Shaping a nanobody to a helix and a strand of an Lrp/AsnC regulator

An exposed protein strand offers backbone groups that need hydrogen-bond partners, while the side chains around it make demands of their own. At this site on an Lrp/AsnC family transcriptional regulator from Pararhodobacter zhoushanensis, a binder faces a strand bearing a positive charge, with a helix and hydrophobic loop residues nearby. All structures and outcomes here are model predictions, and experiments might show otherwise.

The target sequence is: MQCVFVQFRCIPGKTYEVASAIYDREIVSELFSTSGDWDLMAKVYIPEGEDVGHYLSEQLFDVPGISRTLTTMTYKAF

The starting nanobody is: QVQLVESGGGSVQAGGSLRLSCAASGTISGFHILGWFRQAPGKEREGVAALNSWSGKTYYADSVKGRFTVSLDNAKNTVYLQMNSLKPEDTALYYCAADRENFNDPLDPEEYDYWGQGTQVTVSA

A model of the two together, with the target as the first chain:
Amino acid sequence: MQCVFVQFRCIPGKTYEVASAIYDREIVSELFSTSGDWDLMAKVYIPEGEDVGHYLSEQLFDVPGISRTLTTMTYKAF
Amino acid sequence: QVQLVESGGGSVQAGGSLRLSCAASGTISGFHILGWFRQAPGKEREGVAALNSWSGKTYYADSVKGRFTVSLDNAKNTVYLQMNSLKPEDTALYYCAADRENFNDPLDPEEYDYWGQGTQVTVSA
């Protein structure tokens, strides 16, 4: 399994609703509200054999209230 | 540093076709969103077509839908705009744009961080 991090910017006033919807998809291992330019950060494990972009697009990016995302790939855990 | 370089512009008669190319270079591999924009003299830059490289979804301005096709060659890191049935109102400087982030309105020029310098398309009556 590959680990990726997804940061979300939400439409103003929608962050709680977005967080609830993301959590209910049952694909994130951890989900946090964050300060700065992004509203939420998720830790996601990608199943073996899945394409990261297609998996996230099908499972996560269609949640209403998301305005912008950034996905960061990881290589090594320390 | 990402650099975007457009090519394929030129002059064509109404009803004709052109294919624009945008080659990416630099340190960024894999764009999430890729777009084509145009600006006619005295007008604001407007979105023409865009592609989400992760989902494969495409987006078109109403004025070009059915005539223009955006596509991506991942191996060459090149995005194309096939323009068919060209009209004089398609005359503009055409820009390629790209971004590593995903966003809701791929035809909004304000969303993009990376821009090419443009290629001129002129369609004569």

Numbering runs sequentially along each chain, not by an antibody scheme. The nanobody's CDR3 meets the target strand around S67, R68 and T69, CDR2 reaches the helix at G53, and CDR1 lies against loop residue F61. Every substitution is in the nanobody. Each mutant is built from and compared with the incumbent, the best design so far, and its substitutions are kept only if it wins.

The first mutant combines K to S at position 57, N to Y at 102 and N to P at 104. K57 has no steady target contact, N102 pairs backbone to backbone with target T69, and N104 hydrogen-bonds to the main chain of target I66 and S67. The combination appears to impair predicted binding severely. No reliable complex emerges, and the blame cannot be apportioned.

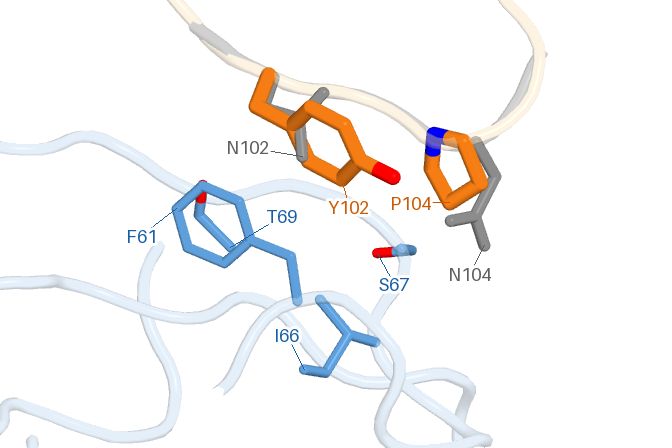
N to Y at 102 and N to P at 104 near target F61, I66, S67 and T69, with old side chains gray, new ones orange and target residues blue. Here and below, any dashes link polar atoms that lie close in one sampled model; the text counts only contacts that most of the models share.

Next comes N to Y at position 102 alone, at the CDR3 residue paired with target T69. This mutant is predicted to perform far worse than the incumbent, and its placement is uncertain. Tyrosine can make the same backbone bond, so the contacts do not explain the loss.

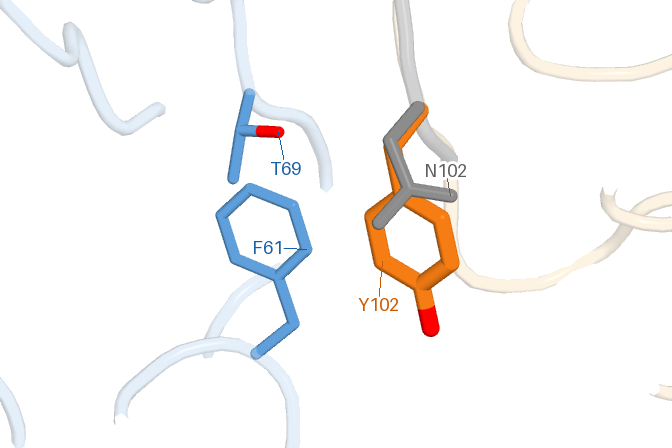
N to Y at 102, beside target F61 and T69.

H to Y at position 32 enlarges the CDR1 ring that rests on target F61. It is expected to weaken binding greatly. With no dependable pose to inspect, crowding by the larger ring is only a conjecture.

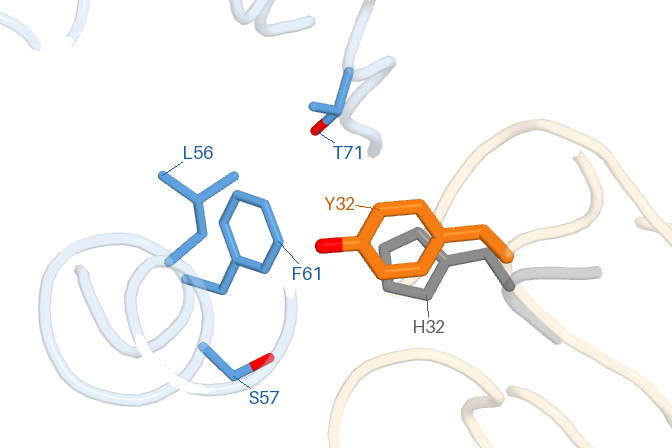
H to Y at 32, with target L56, S57, F61 and T71.

D to E at position 99 lengthens a CDR3 acid that forms a salt bridge with target R68. The prediction classes it as strongly affinity-reducing, and the nanobody finds no convincing position. Since the charge is unchanged, the reach of the carboxylate probably matters.

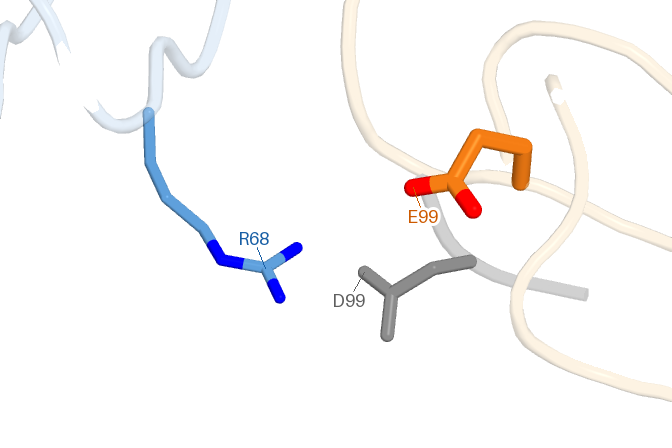
D to E at 99, beside target R68.

W to Y at position 54 now accompanies D to F at 99 and R to P at 100. W54, in CDR2, lies against target G53, F61, T71 and M73; D99 pairs with R68, and R100 grazes target L70. Modelled binding drops steeply, leaving no trustworthy pose. The lost indole, the lost charges or the stiffened loop could each be responsible.

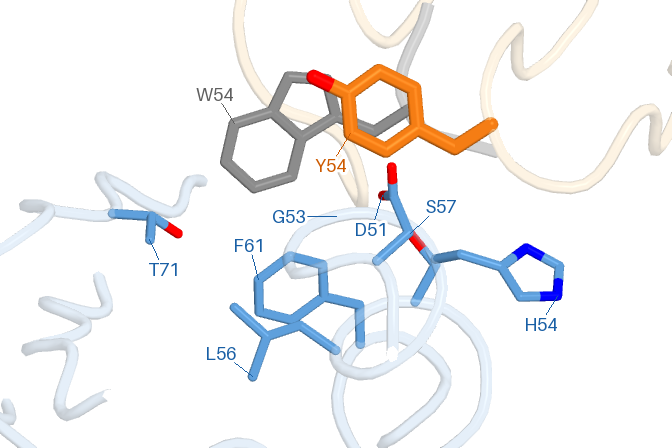
W to Y at 54, with target G53, H54, L56, S57, F61 and T71.

H to L at position 32 puts an aliphatic side chain in place of the ring touching target F61. Computed affinity declines sharply, and the docking is unresolved. A hydrophobic neighbor, it seems, is not reason enough to choose leucine.

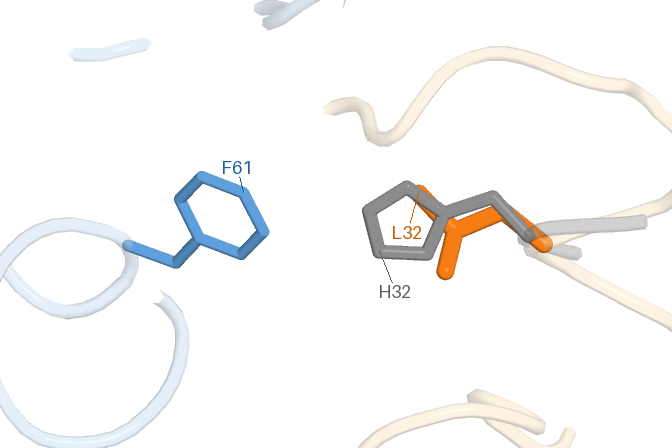
H to L at 32, beside target F61.

N to W at position 102 places an indole on the residue whose backbone pairs with target T69. This appears to improve predicted binding, and the mutant becomes the incumbent. W102 keeps the backbone bond and adds packing against target F61, R68 and T69, while nanobody S55 gains a backbone hydrogen bond with target H54. The indole probably helps by covering surface that asparagine leaves exposed.

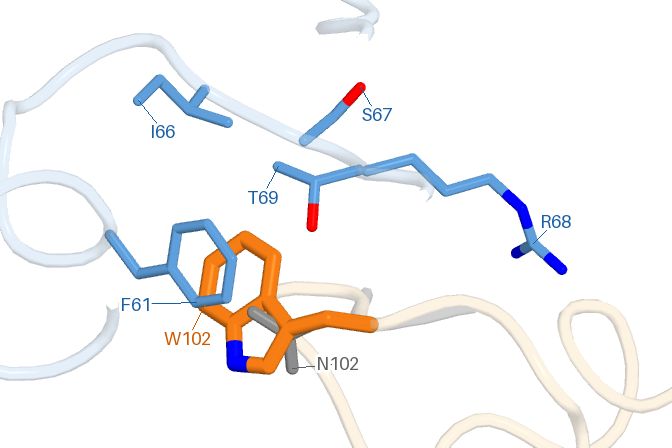
N to W at 102, with target F61, I66, S67, R68 and T69.

W to Y at position 54 is then made by itself, shrinking the ring that now covers target G53, T71 and M73. The mutant fares far worse than the incumbent in the prediction and has no well-defined binding mode. Glycine leaves room on a helix surface, which a broad indole may fill better than a phenol.

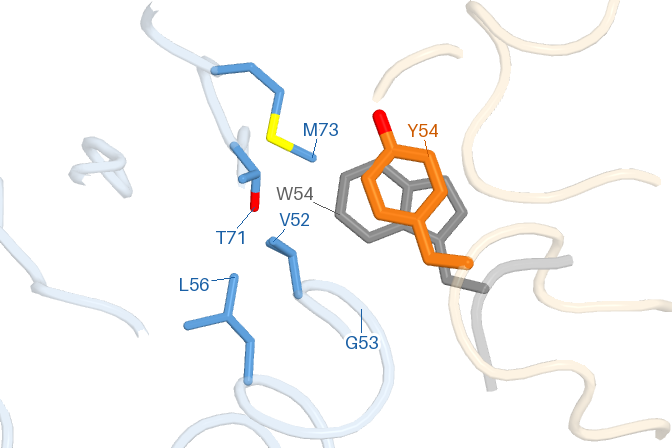
W to Y at 54, with target V52, G53, L56, T71 and M73.

The same W to Y at position 54 is joined by D to S at 99 and W to Y at 102. These alter the packing at target G53, the salt bridge to R68 and the ring against F61, respectively. The set is expected to weaken binding greatly. No credible complex forms, and since Y54 is damaging alone, little is learned about the others.

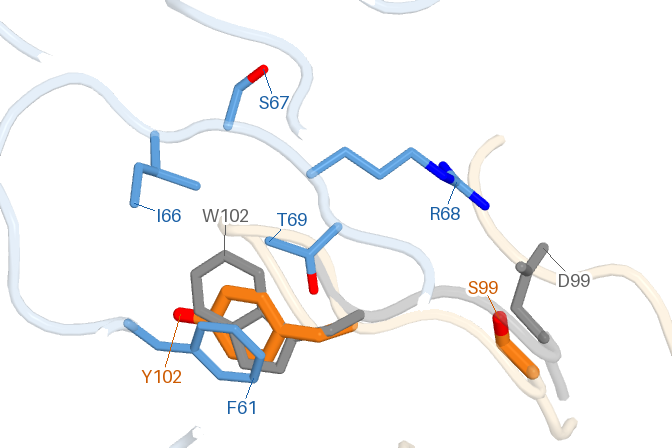
W to Y at 102 and D to S at 99, with target F61, I66, S67, R68 and T69.

Another mutant has W to F at position 54, W to N at 102 and N to L at 104. The tryptophans cover target G53 and F61, respectively, and N104 bonds to I66 and S67. The predicted effect is a heavy loss of affinity, without a settled pose. Giving up both indoles may sacrifice too much packing, though leucine could also contribute.

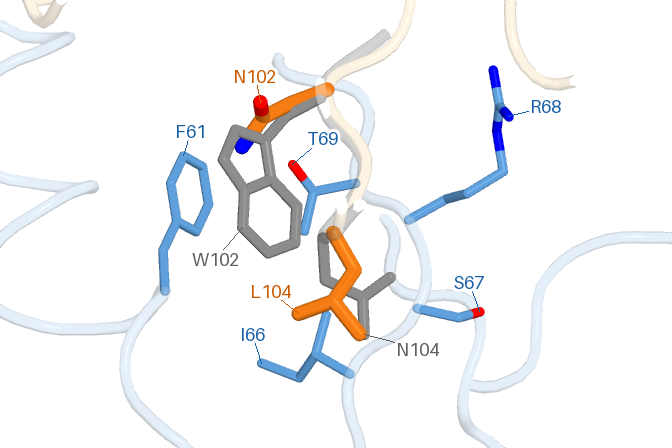
W to N at 102 and N to L at 104, with target F61, I66, S67, R68 and T69.

H to Q at position 32 is combined with W to Y at 102 and N to P at 104. H32 by now only brushes target F61, W102 lies on F61, R68 and T69, and N104 bonds to I66 and S67. Binding rises, according to the model, and this mutant becomes the incumbent. Y102 keeps the T69 pairing, packs against F61, I66 and T69, and hydrogen-bonds to the F61 backbone. P104 rests on S67 without the asparagine's hydrogen bonds, and Q32 lightly touches target S57 and F61. Nanobody W54 regains F61, while S55 loses its bond to H54.

Proline may hold CDR3 in a useful shape, but no single substitution can take the credit. The first mutant also carried Y102 and P104, differing from this one only at positions 32 and 57, so their value evidently depends on context.

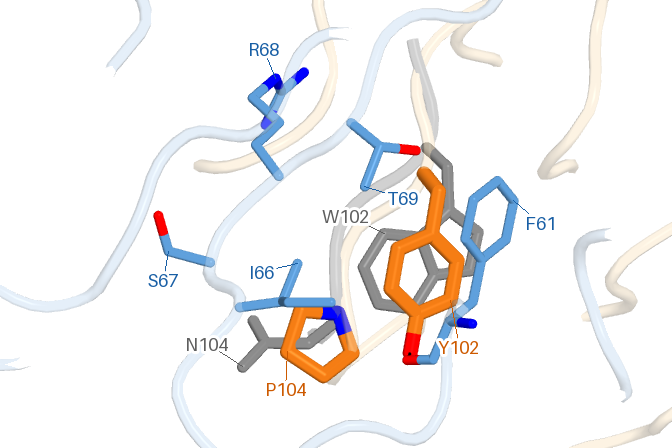
W to Y at 102 and N to P at 104, with target F61, I66, S67, R68 and T69.

E to Y at position 101 replaces a CDR3 acid that lies along target W38, R68 and L70 and forms a salt bridge with R68. Predicted affinity declines steeply. Y101 touches the same residues but cannot make the bridge. Nanobody D113 picks up R68 while D99 loses it, W54 leaves F61, and Y102 leaves I66. The glutamate's charge probably helps to align the wider interface.

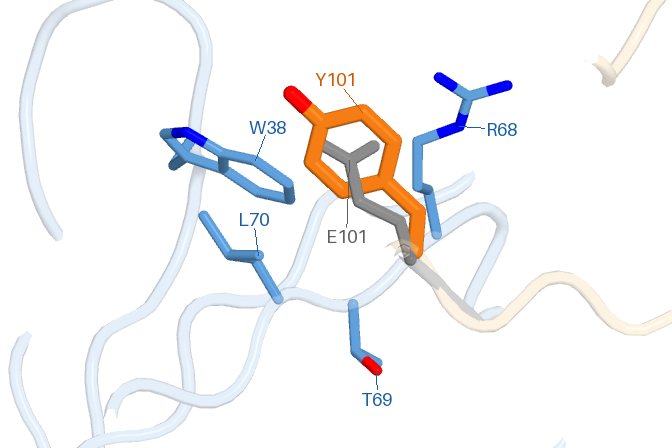
E to Y at 101, with target W38, R68, T69 and L70.

S to A at position 55 comes with Y to W at 102 and F to L at 103. S55 skims target S57, Y102 bonds to F61 and T69, and F103 lies against R68. Together they appear to impair modelled binding severely, and no clear pose remains. Tryptophan served at 102 earlier, so the new context or the other substitutions may be at fault.

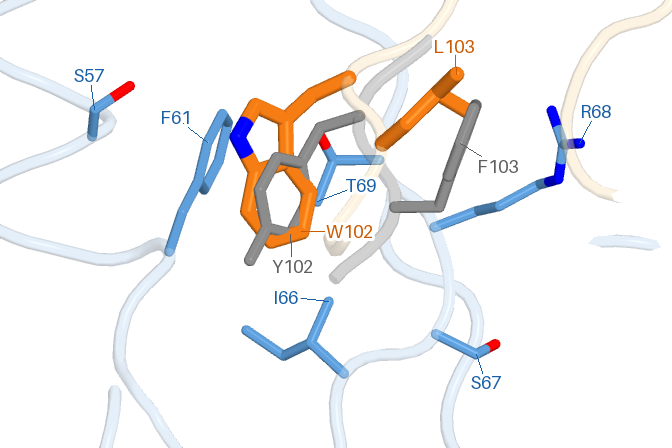
Y to W at 102 and F to L at 103, with target S57, F61, I66, S67, R68 and T69.

S to P at position 55 constrains CDR2 where it makes slight contact with target S57. The mutant is predicted to fall far short of the incumbent. P55 packs against target G53, H54 and S57, but W54 loses F61, and Y102 loses both its F61 hydrogen bond and its I66 contact. The new packing seems to displace more valuable interactions.

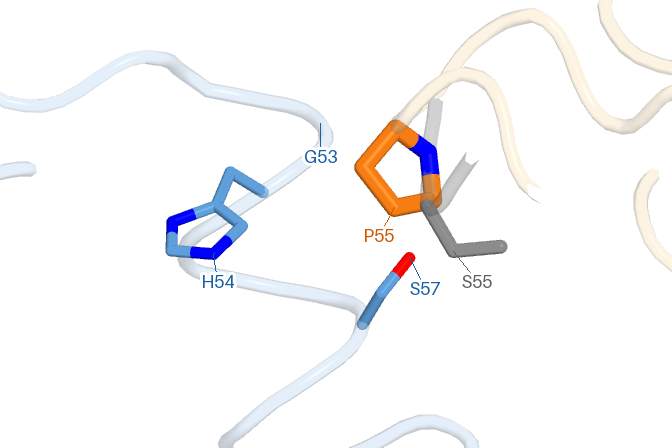
S to P at 55, with target G53, H54 and S57.

D to L at position 99 exchanges the acid paired with target R68 for a hydrocarbon of similar shape. It is expected to weaken binding drastically, and the complex cannot be modelled with confidence. Together with the glutamate result, this suggests a need for both charge and short reach.

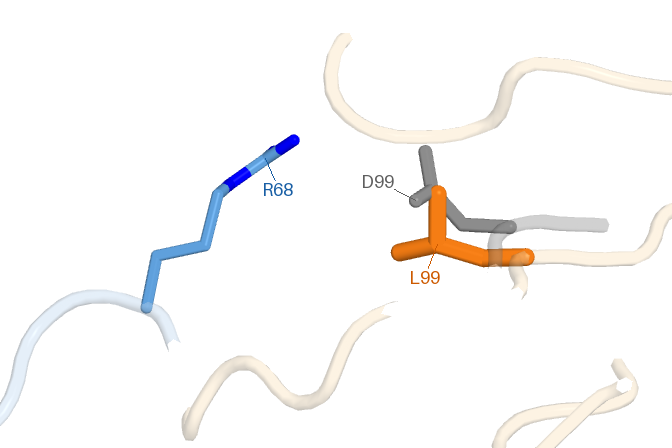
D to L at 99, beside target R68.

S to R at position 55 is made with E to T at 101 and F to G at 103. S55 lies at the edge of target S57, while E101 and F103 both engage R68. The model rates the set as strongly affinity-reducing and yields no firm pose. Stripping a charge and a ring from around R68 is a plausible cause, though the added arginine may share the blame.

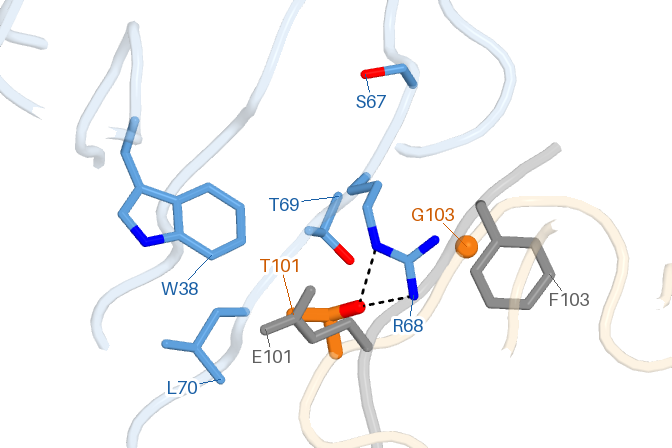
E to T at 101 and F to G at 103, with target W38, S67, R68, T69 and L70.

Q to K at position 32 accompanies D to N at 99 and E to H at 111. Q32 grazes target S57 and F61; D99 and E111 form salt bridges with R68, which E111 also holds through a backbone hydrogen bond. Computed binding plunges, with no reliable docking. The loss of acidic partners for R68 is the likeliest explanation, though lysine is not tested alone.

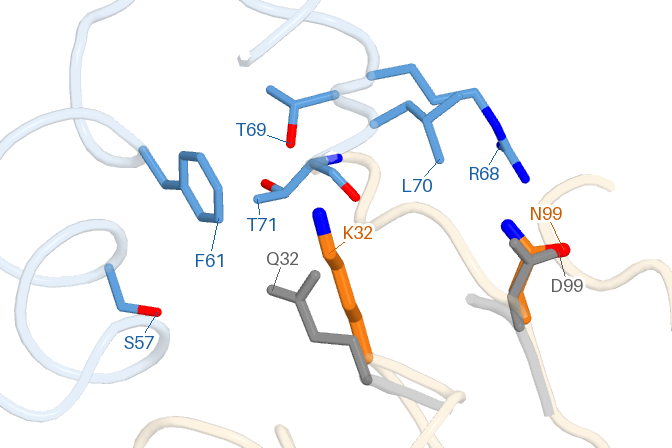
Q to K at 32 and D to N at 99, laid onto the earlier design's pose, with target S57, F61, R68, T69, L70 and T71.

P to L at position 104 frees the backbone of the residue resting on target S67. Predicted affinity falls a long way, and the pose is indeterminate. Leucine offers neither proline's rigidity nor asparagine's polar side chain, which may be why it is unsuitable.

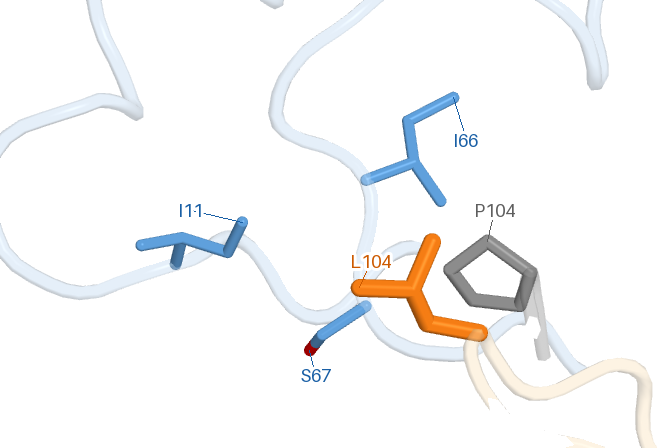
P to L at 104, with target I11, I66 and S67.

N to T at position 52 changes a CDR2 residue with no lasting target contact. It appears to impair predicted binding badly, leaving no secure pose. The contacts offer no explanation, though N52 may support the loop that presents W54.

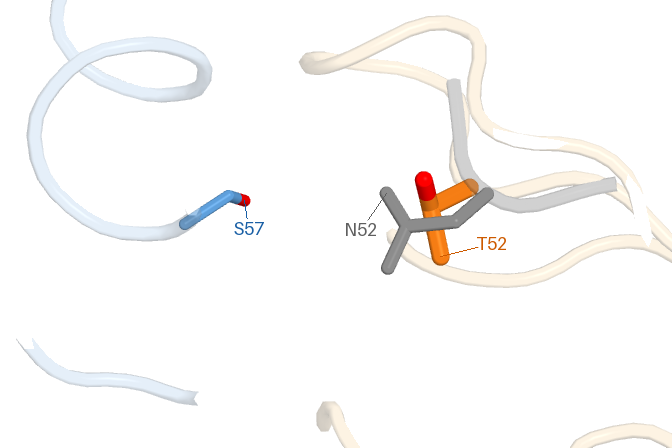
N to T at 52, near target S57.

The best design overall differs from the start by H to Q at position 32, N to Y at 102 and N to P at 104. It is predicted to bind far better than the start, with an interface modelled at moderate confidence.

Its sequence is: QVQLVESGGGSVQAGGSLRLSCAASGTISGFQILGWFRQAPGKEREGVAALNSWSGKTYYADSVKGRFTVSLDNAKNTVYLQMNSLKPEDTALYYCAADREYFPDPLDPEEYDYWGQGTQVTVSA

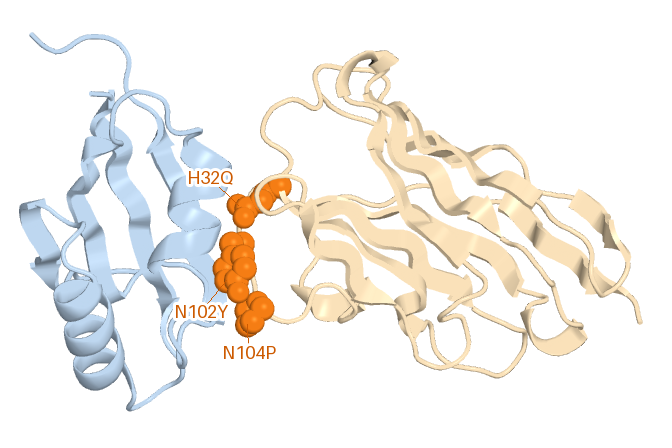
The whole final complex, with the target pale blue, the nanobody pale orange and the side chains that differ from the start as orange spheres.

For this target, the predictions favor surrounding R68 with nanobody acids D99, E101 and E111, with F103 packed alongside. The evidence is most direct for aspartate at 99 and glutamate at 101, since 103 and 111 change only in combinations. They also favor tryptophan at nanobody position 54, spread over target G53, F61, T71 and M73, and an aromatic residue at 102 that reaches F61 while its backbone pairs with T69. Tryptophan serves there with H32 and N104, and tyrosine with Q32 and P104.

The predictions argue against lengthening or neutralizing D99, trading E101 for a ring, or shrinking W54. Leucine or tyrosine at 32, leucine at 104, proline at 55 and threonine at 52 also fare poorly, so even nanobody positions with little or no target contact call for care.